User: The target is a RelE/StbE family addiction module toxin from the Terrabacteria group.

Target sequence: MDYKIEFSKKAKKQFKSLPKLFQERLAPQINALASNPRPRGSIQLSGVEEDVYRIRVGDYRIVYEIYDKILLVWIIEMGHRREVYRKK

Starting nanobody, numbered sequentially: QVQLVESGGGLVQSGDSLRLSCTASGRDIDIYVMGWYRQAPGKRRELVADIRNFRPPNYADSVKGRFTISRDNTKDTVYLQMNSLKPEDTAVYYCNARDISSGQQYWGKGTQVTVSS

Modelled complex:
């Protein structure tokens, strides 16, 4: 059974701000979460809300939450690894 | 930076209703756990209710059935409807936003609710 993928407002803005080449690279990886929300190499984040995961695509990371009971993947944010570590 | 502004506090009588609002500026609230906390004089700050997308709201036992938390993500606002107020509900009520992915928290300055008998 496939999961529905939804994007936060933040994640939508972040994706649309990426160069087209990176959009084309990231989109298939995000879409693959619909059939396998915990792919090889996914990491469950600790110290935050339960069921929050990340995957990496090159130097980019995608942070998402899984809601198994309603078959939903909630894409929270994405970005370059360095920029995610820097607070404004 | 997220700024949270509470409103709707005041002085009411036991049994009355009051509606609190908390508006976030600077960020979309859909990626936060939004919550209301309260602190009475001489007591610890305690969770009253919180809400996040795709899950039922969570309530402290002392307010279940009387208080309702809700959110409007298009207005970046969270509400606390407080019915059947009691003197023990007297406290400063604080809005809180906790980022789901990082755990970073932001607090409002609070709004006073006073319930007279």
């Amino acid at each position: 059974m496939d999961y529905k993928i939804e994007f936060s407002k933040k994640a939508k803005k972040q994706f649309k701000s990426l160069p087209k080449l990176f959009q084309e690279r990231l989109a298939p990886q995000i879409n693959a979460l619909a059939s396998n929300p915990r792919p090889r190499g996914s990491i469950q984040l600790s110290g935050v809300e339960e069921d929050v995961y990340r995957i990496r695509v090159g130097d980019y990371r995608i942070v998402y939450e899984i809601y198994d009971k309603i078959l939903l993947v909630w894409i929270i944010e994405m970005g370059h690894r360095r920029e995610v570590y820097r607070k404004k | 930076q997220v700024q949270l502004v509470e409103s709707g506090g005041g002085l009411v009588q036991s049994g009355d209703s009051l509606r609190l609002s908390c508006t976030a500026s600077g960020r979309d609230i859909d990626i936060y756990v939004m919550g209301w906390y309260r602190q009475a004089p001489g007591k610890r700050r305690e969770l009253v209710a919180d809400i996040r997308n795709f899950r039922p709201p969570n309530y402290a036992d002392s307010v279940k059935g009387r208080f309702t938390i809700s959110r409007d993500n298009t207005k970046d606002t969270v509400y606390l409807q407080m019915n059947s107020l009691k003197p023990e509900d007297t406290a400063v009520y604080y809005c809180n936003a906790r980022d789901i992915s990082s755990g970073q928290q932001y607090w409002g300055k609070g709004t006073q609710v006073t319930v007279s008998s």

Reply: The structures and binding effects here, however plausible, are computed rather than measured.

User: True or false: Phe54 to Ser with Arg55 to Phe, both in CDR2, weakens the binder.

Reply: True, predicted binding falls sharply. Originally, Phe54 rests against the target's Tyr67, Ile70, Leu72 and Trp74, and Arg55 pairs with its Glu65. The variant has no reliable pose. Small, polar serine probably cannot cover that hydrophobic patch, though either substitution could be responsible.

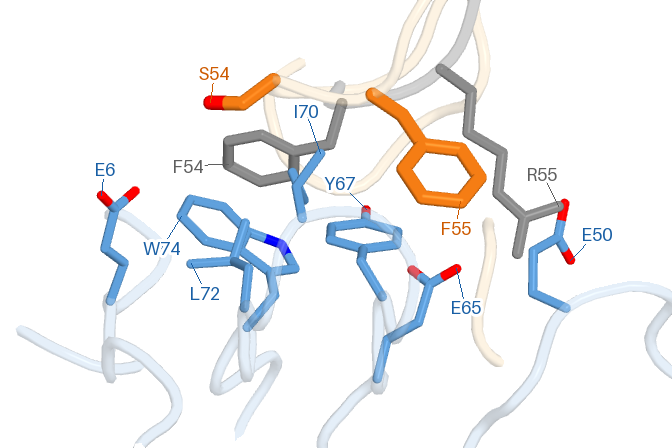
Phe54 to Ser and Arg55 to Phe near target Glu65, Tyr67 and Trp74, with old side chains gray, new ones orange and target residues blue. Each close-up shows one of several predicted models, with close polar atoms joined by dashes; the text goes by what most predictions agree on, which may be fewer bonds.

User: Could Arg52 to Asn in CDR2, with Ile100 to Trp in CDR3, give a tighter hold?

Reply: No, the modelled hold is far looser. Position 52 trades salt bridges with the target's Glu49 and Glu65 for a hydrogen bond to its Tyr67. Trp100 spreads onto target Glu50, Val52 and Glu65, while the binder's Arg98 loses its salt bridge. Lost charge pairing or tryptophan's bulk could explain it.

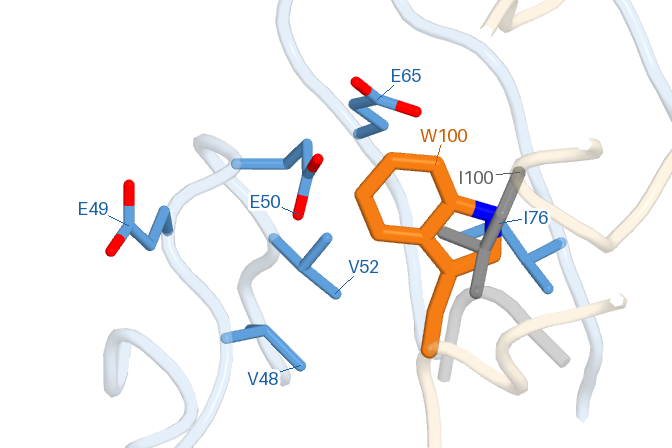
Ile100 to Trp near target Glu49, Glu50, Val52 and Ile76.

User: If Arg55 to Leu were made, would binding suffer?

Reply: No, it is predicted to hold steady. Leucine still touches the target's Tyr67 but gives up the salt bridge to Glu65. The binder's Arg52 and Arg98 gain bridges to target Glu50, perhaps compensating.

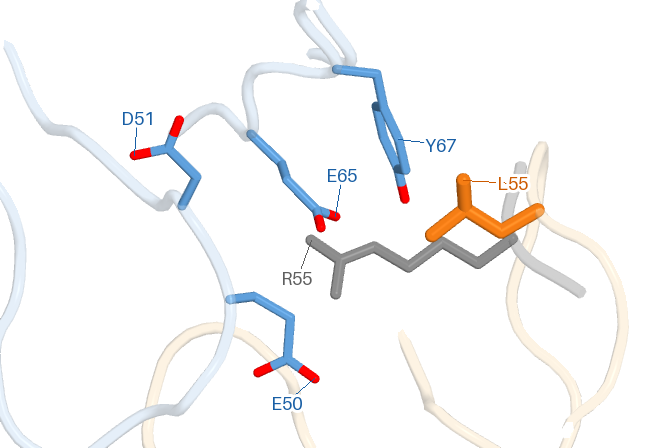
Arg55 to Leu near target Glu65 and Tyr67.

User: I only have budget for improvements. Does Arg55 to Leu with Ile100 to Val qualify?

Reply: It doesn't; computed binding is flat. Leu55 behaves as before, and position 100 moves from the target's Glu49 and Ile76 to its Glu50 and Val52. A smaller aliphatic side chain seems tolerated. The starting design remains the running best.

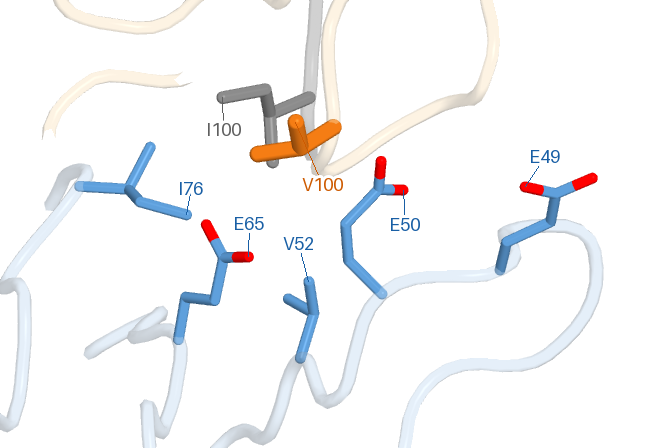
Ile100 to Val near target Glu49, Glu50, Val52 and Ile76.

User: True or false: Val33 to Arg, in CDR1, weakens binding.

Reply: False, predicted binding strengthens. Valine merely lies against the target's Glu49, whereas arginine forms a salt bridge with it, as the binder's Arg55 now does too. Positive charge appears to suit this acidic loop. This variant becomes the running best.

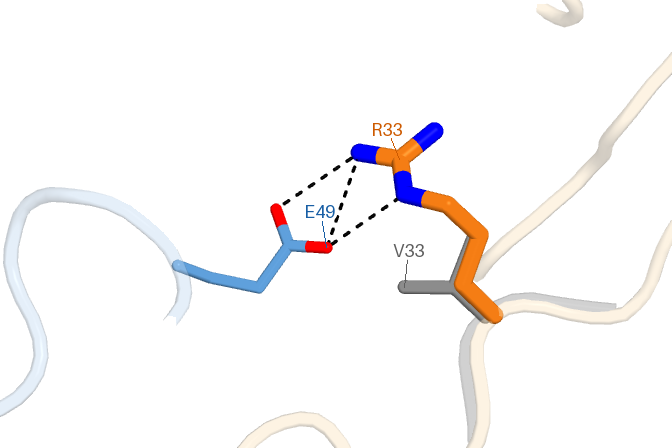
Val33 to Arg beside target Glu49.

User: Could Ser102 to His with Gln105 to Asn, both in CDR3, tighten the hold?

Reply: Yes, a tighter hold is expected. Ser102 only grazes the target's Val48, but histidine hydrogen-bonds to its Glu77, and the binder's Arg33 gains a bridge to target Glu50. Position 105 makes no lasting contact either way, so histidine is the likelier contributor, though it isn't tested alone. Both substitutions join the running best.

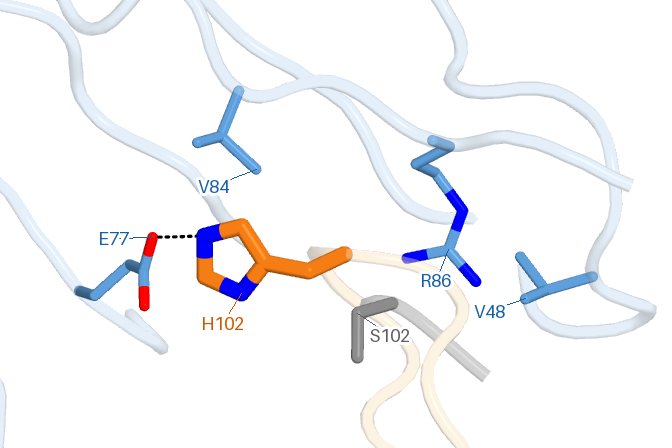
Ser102 to His near target Val48 and Glu77.

User: If Arg33 to Thr and, in CDR3, Ser101 to Ala were made, would binding suffer?

Reply: No, modelled binding stays about level. Threonine replaces salt bridges to the target's Glu49 and Glu50 with a hydrogen bond to Glu49. The binder's Arg52 now pairs with that glutamate, possibly covering the loss. Ala101, like serine, only brushes the target.

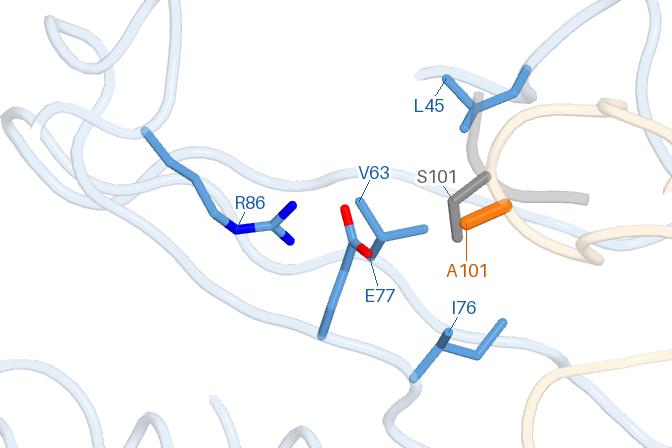
Ser101 to Ala near target Leu45, Val63, Ile76 and Glu77.

User: Does Asn53 to Trp in CDR2, with Ser101 to Arg, earn a place in my budget?

Reply: It doesn't; predicted binding drops steeply. Both original residues make only glancing contact. Trp53 now leans on the target's Trp74, and Arg101 bridges to its Glu77 but approaches its positively charged Lys10. Repulsion or crowding may outweigh the new contacts.

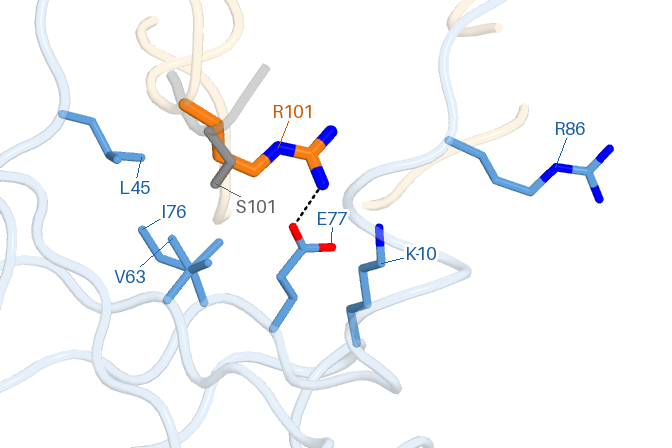
Ser101 to Arg near target Lys10, Ile76 and Glu77.

User: True or false: Arg52 to Gly weakens binding.

Reply: False; computed binding barely shifts. In the running best, Arg52 only skims the target's Glu50 and Glu65, so removing its side chain apparently costs little.

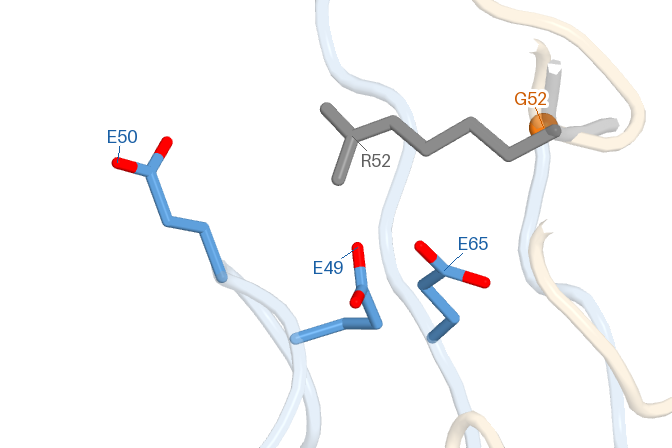
Arg52 to Gly near target Glu49, Glu50 and Glu65.

User: Could Asp30 to Ser in CDR1, with Asn53 to Asp, give a tighter hold?

Reply: No, the predicted hold is much looser. Asp30 sits against the target's Ser8 and Trp74 and hydrogen-bonds to the backbone of its Lys9; serine hardly makes contact. Asp53 gains a backbone hydrogen bond to target Tyr67, but the binder's Phe54 slips off Trp74. Losing the Asp30 anchor is a plausible cause, though the new charge at 53 may contribute.

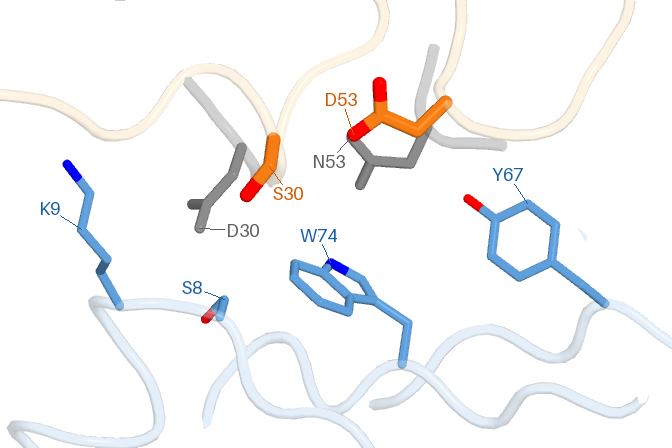
Asp30 to Ser and Asn53 to Asp near target Ser8, Lys9, Tyr67 and Trp74.

User: If Asp30 to Ile and Phe54 to Glu were made, would binding suffer?

Reply: Yes, severely in the predictions, and no dependable pose emerges. Isoleucine's side chain cannot hydrogen-bond to the target's Lys9 backbone, and glutamate would bring charge to the hydrophobic patch that Phe54 covers. Either could be damaging.

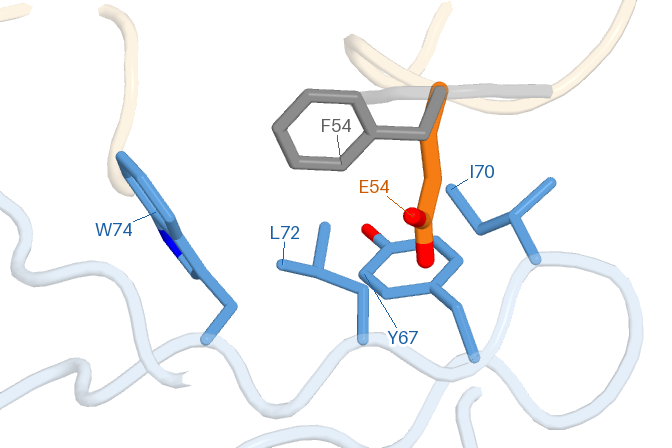
Phe54 to Glu, laid onto the earlier design's pose, near target Tyr67, Ile70, Leu72 and Trp74.

User: Does Arg52 to Glu with Phe54 to Leu qualify as an improvement?

Reply: It doesn't; expected binding goes far down. Glu52 puts negative charge beside the target's Glu50 and Glu65, while Leu54 keeps most of phenylalanine's partners but misses target Ile70. Repulsion and thinner packing may both matter.

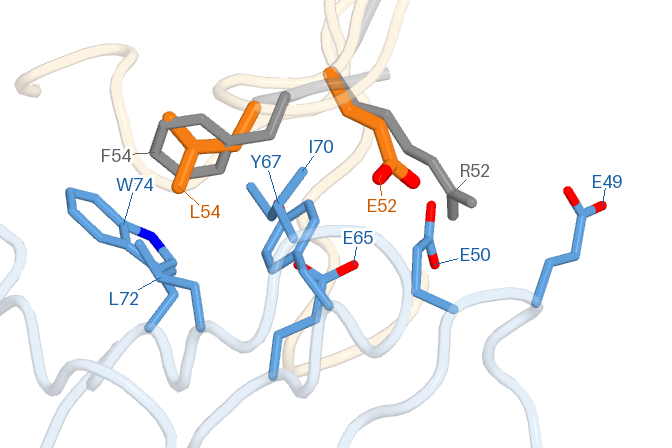
Arg52 to Glu and Phe54 to Leu near target Glu50, Glu65, Ile70 and Trp74.

User: True or false: Asp30 to Glu weakens binding.

Reply: False; predicted binding hardly moves. Glutamate still meets the target's Ser8 and Trp74 and keeps the hydrogen bond to its Lys9 backbone, although the backbone bond to Trp74 goes. Either carboxylate seems to serve, and the running best keeps Asp30.

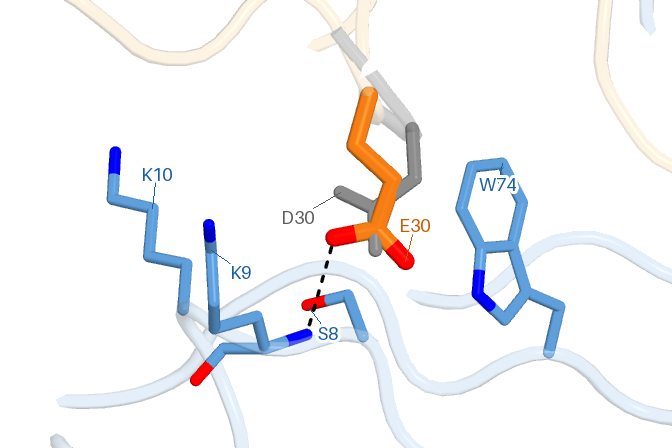
Asp30 to Glu near target Ser8, Lys9 and Trp74.

User: Could Arg55 to Leu with Ser101 to Glu tighten the hold?

Reply: No, the modelled hold loosens greatly. Leu55 settles onto the target's Tyr67, which arginine only grazes here. Glu101, unlike serine, presses against target Val63 and the like-charged Glu77. Since Leu55 alone is neutral in the starting design, Glu101 is the likelier cause.

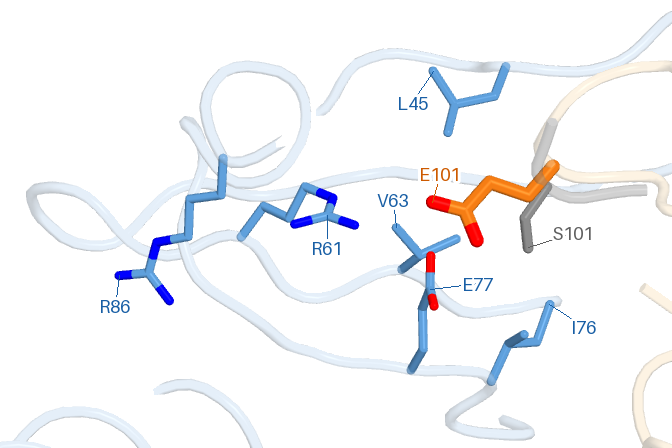
Ser101 to Glu near target Val63 and Glu77.

User: If Arg27 to Asn in CDR1 and Ile100 to Leu were made, would binding suffer?

Reply: No, it is predicted to improve. Asparagine removes a positive charge near the target's Lys10. Leucine keeps isoleucine's contacts with target Val48, Glu50 and Val52 but leaves Ile76, and the binder's Arg55 gains bridges to target Glu49 and Glu50. Relieved repulsion, a better fit or both may help. This becomes the running best.

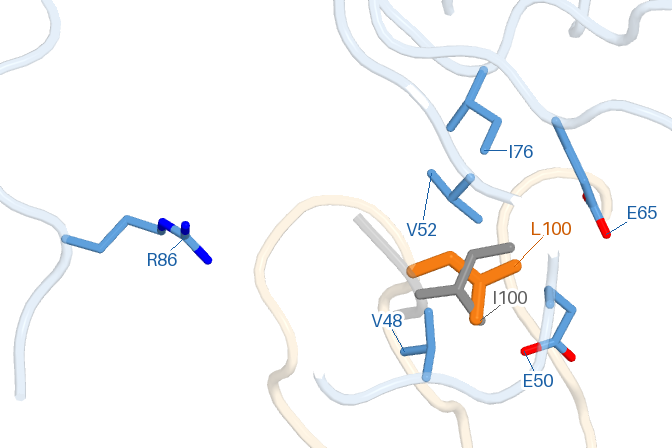
Ile100 to Leu near target Val48, Glu50, Val52 and Ile76.

User: Does Arg52 to Ser with Phe54 to Tyr make my budget?

Reply: It doesn't; computed binding goes down. Arg52 pairs with the target's Glu65 in the running best, and serine loses that bridge, while the binder's Arg55 parts from target Glu49. Tyr54 keeps phenylalanine's partners, so lost charge pairing may be the cause, though the added hydroxyl could also matter.

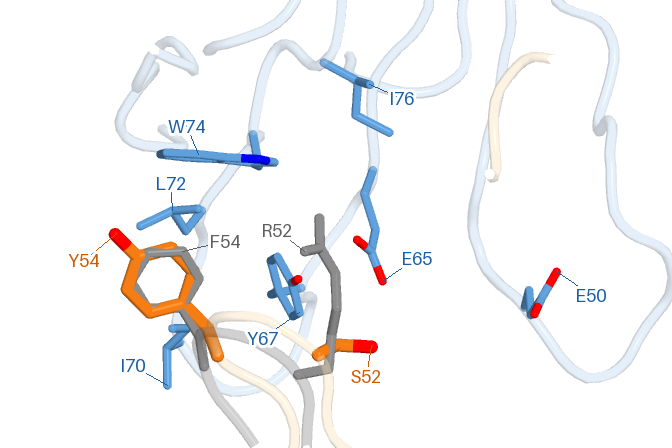
Arg52 to Ser and Phe54 to Tyr near target Glu65, Tyr67, Leu72 and Trp74.

User: Which design comes out best overall?

Reply: The one carrying Arg27 to Asn, Val33 to Arg, Ile100 to Leu, Ser102 to His and Gln105 to Asn. Its predicted binding is far better than the starting design's, and its interface is modelled with confidence.

Final sequence: QVQLVESGGGLVQSGDSLRLSCTASGNDIDIYRMGWYRQAPGKRRELVADIRNFRPPNYADSVKGRFTISRDNTKDTVYLQMNSLKPEDTAVYYCNARDLSHGQNYWGKGTQVTVSS

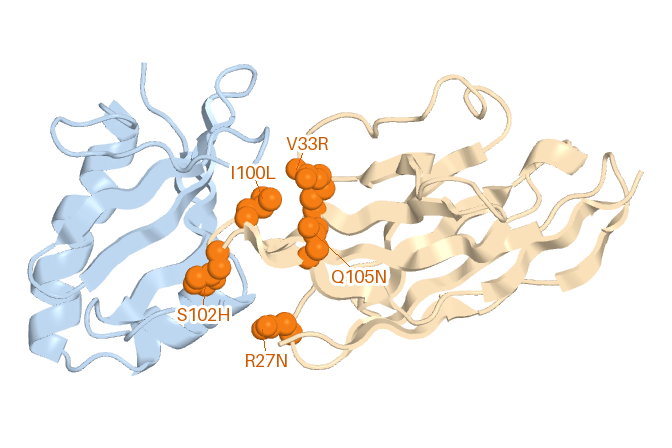
The whole final complex, with the target pale blue, the binder pale orange and side chains that differ from the start as orange spheres.

User: What does this target want from a binder?

Reply: The predictions favor Phe54 on the target's hydrophobic patch of Tyr67, Ile70, Leu72 and Trp74; every variant replacing it fares worse, though each carries a second substitution. They favor Asp or Glu at binder position 30, by the target's Lys9 backbone, and an aliphatic residue such as Leu100 against its Val48 and Val52.

Arginines at binder positions 33, 52 and 55 suit the target's Glu49, Glu50 and Glu65, and seem partly able to cover for one another. His102 and an uncharged position 27 accompany gains, while position 101 appears best kept small.

On evidence from paired substitutions, the predictions argue against tryptophan at 53 or 100, acidic residues at 52 to 54, long charged side chains at 101, and positive charge near the target's Lys10.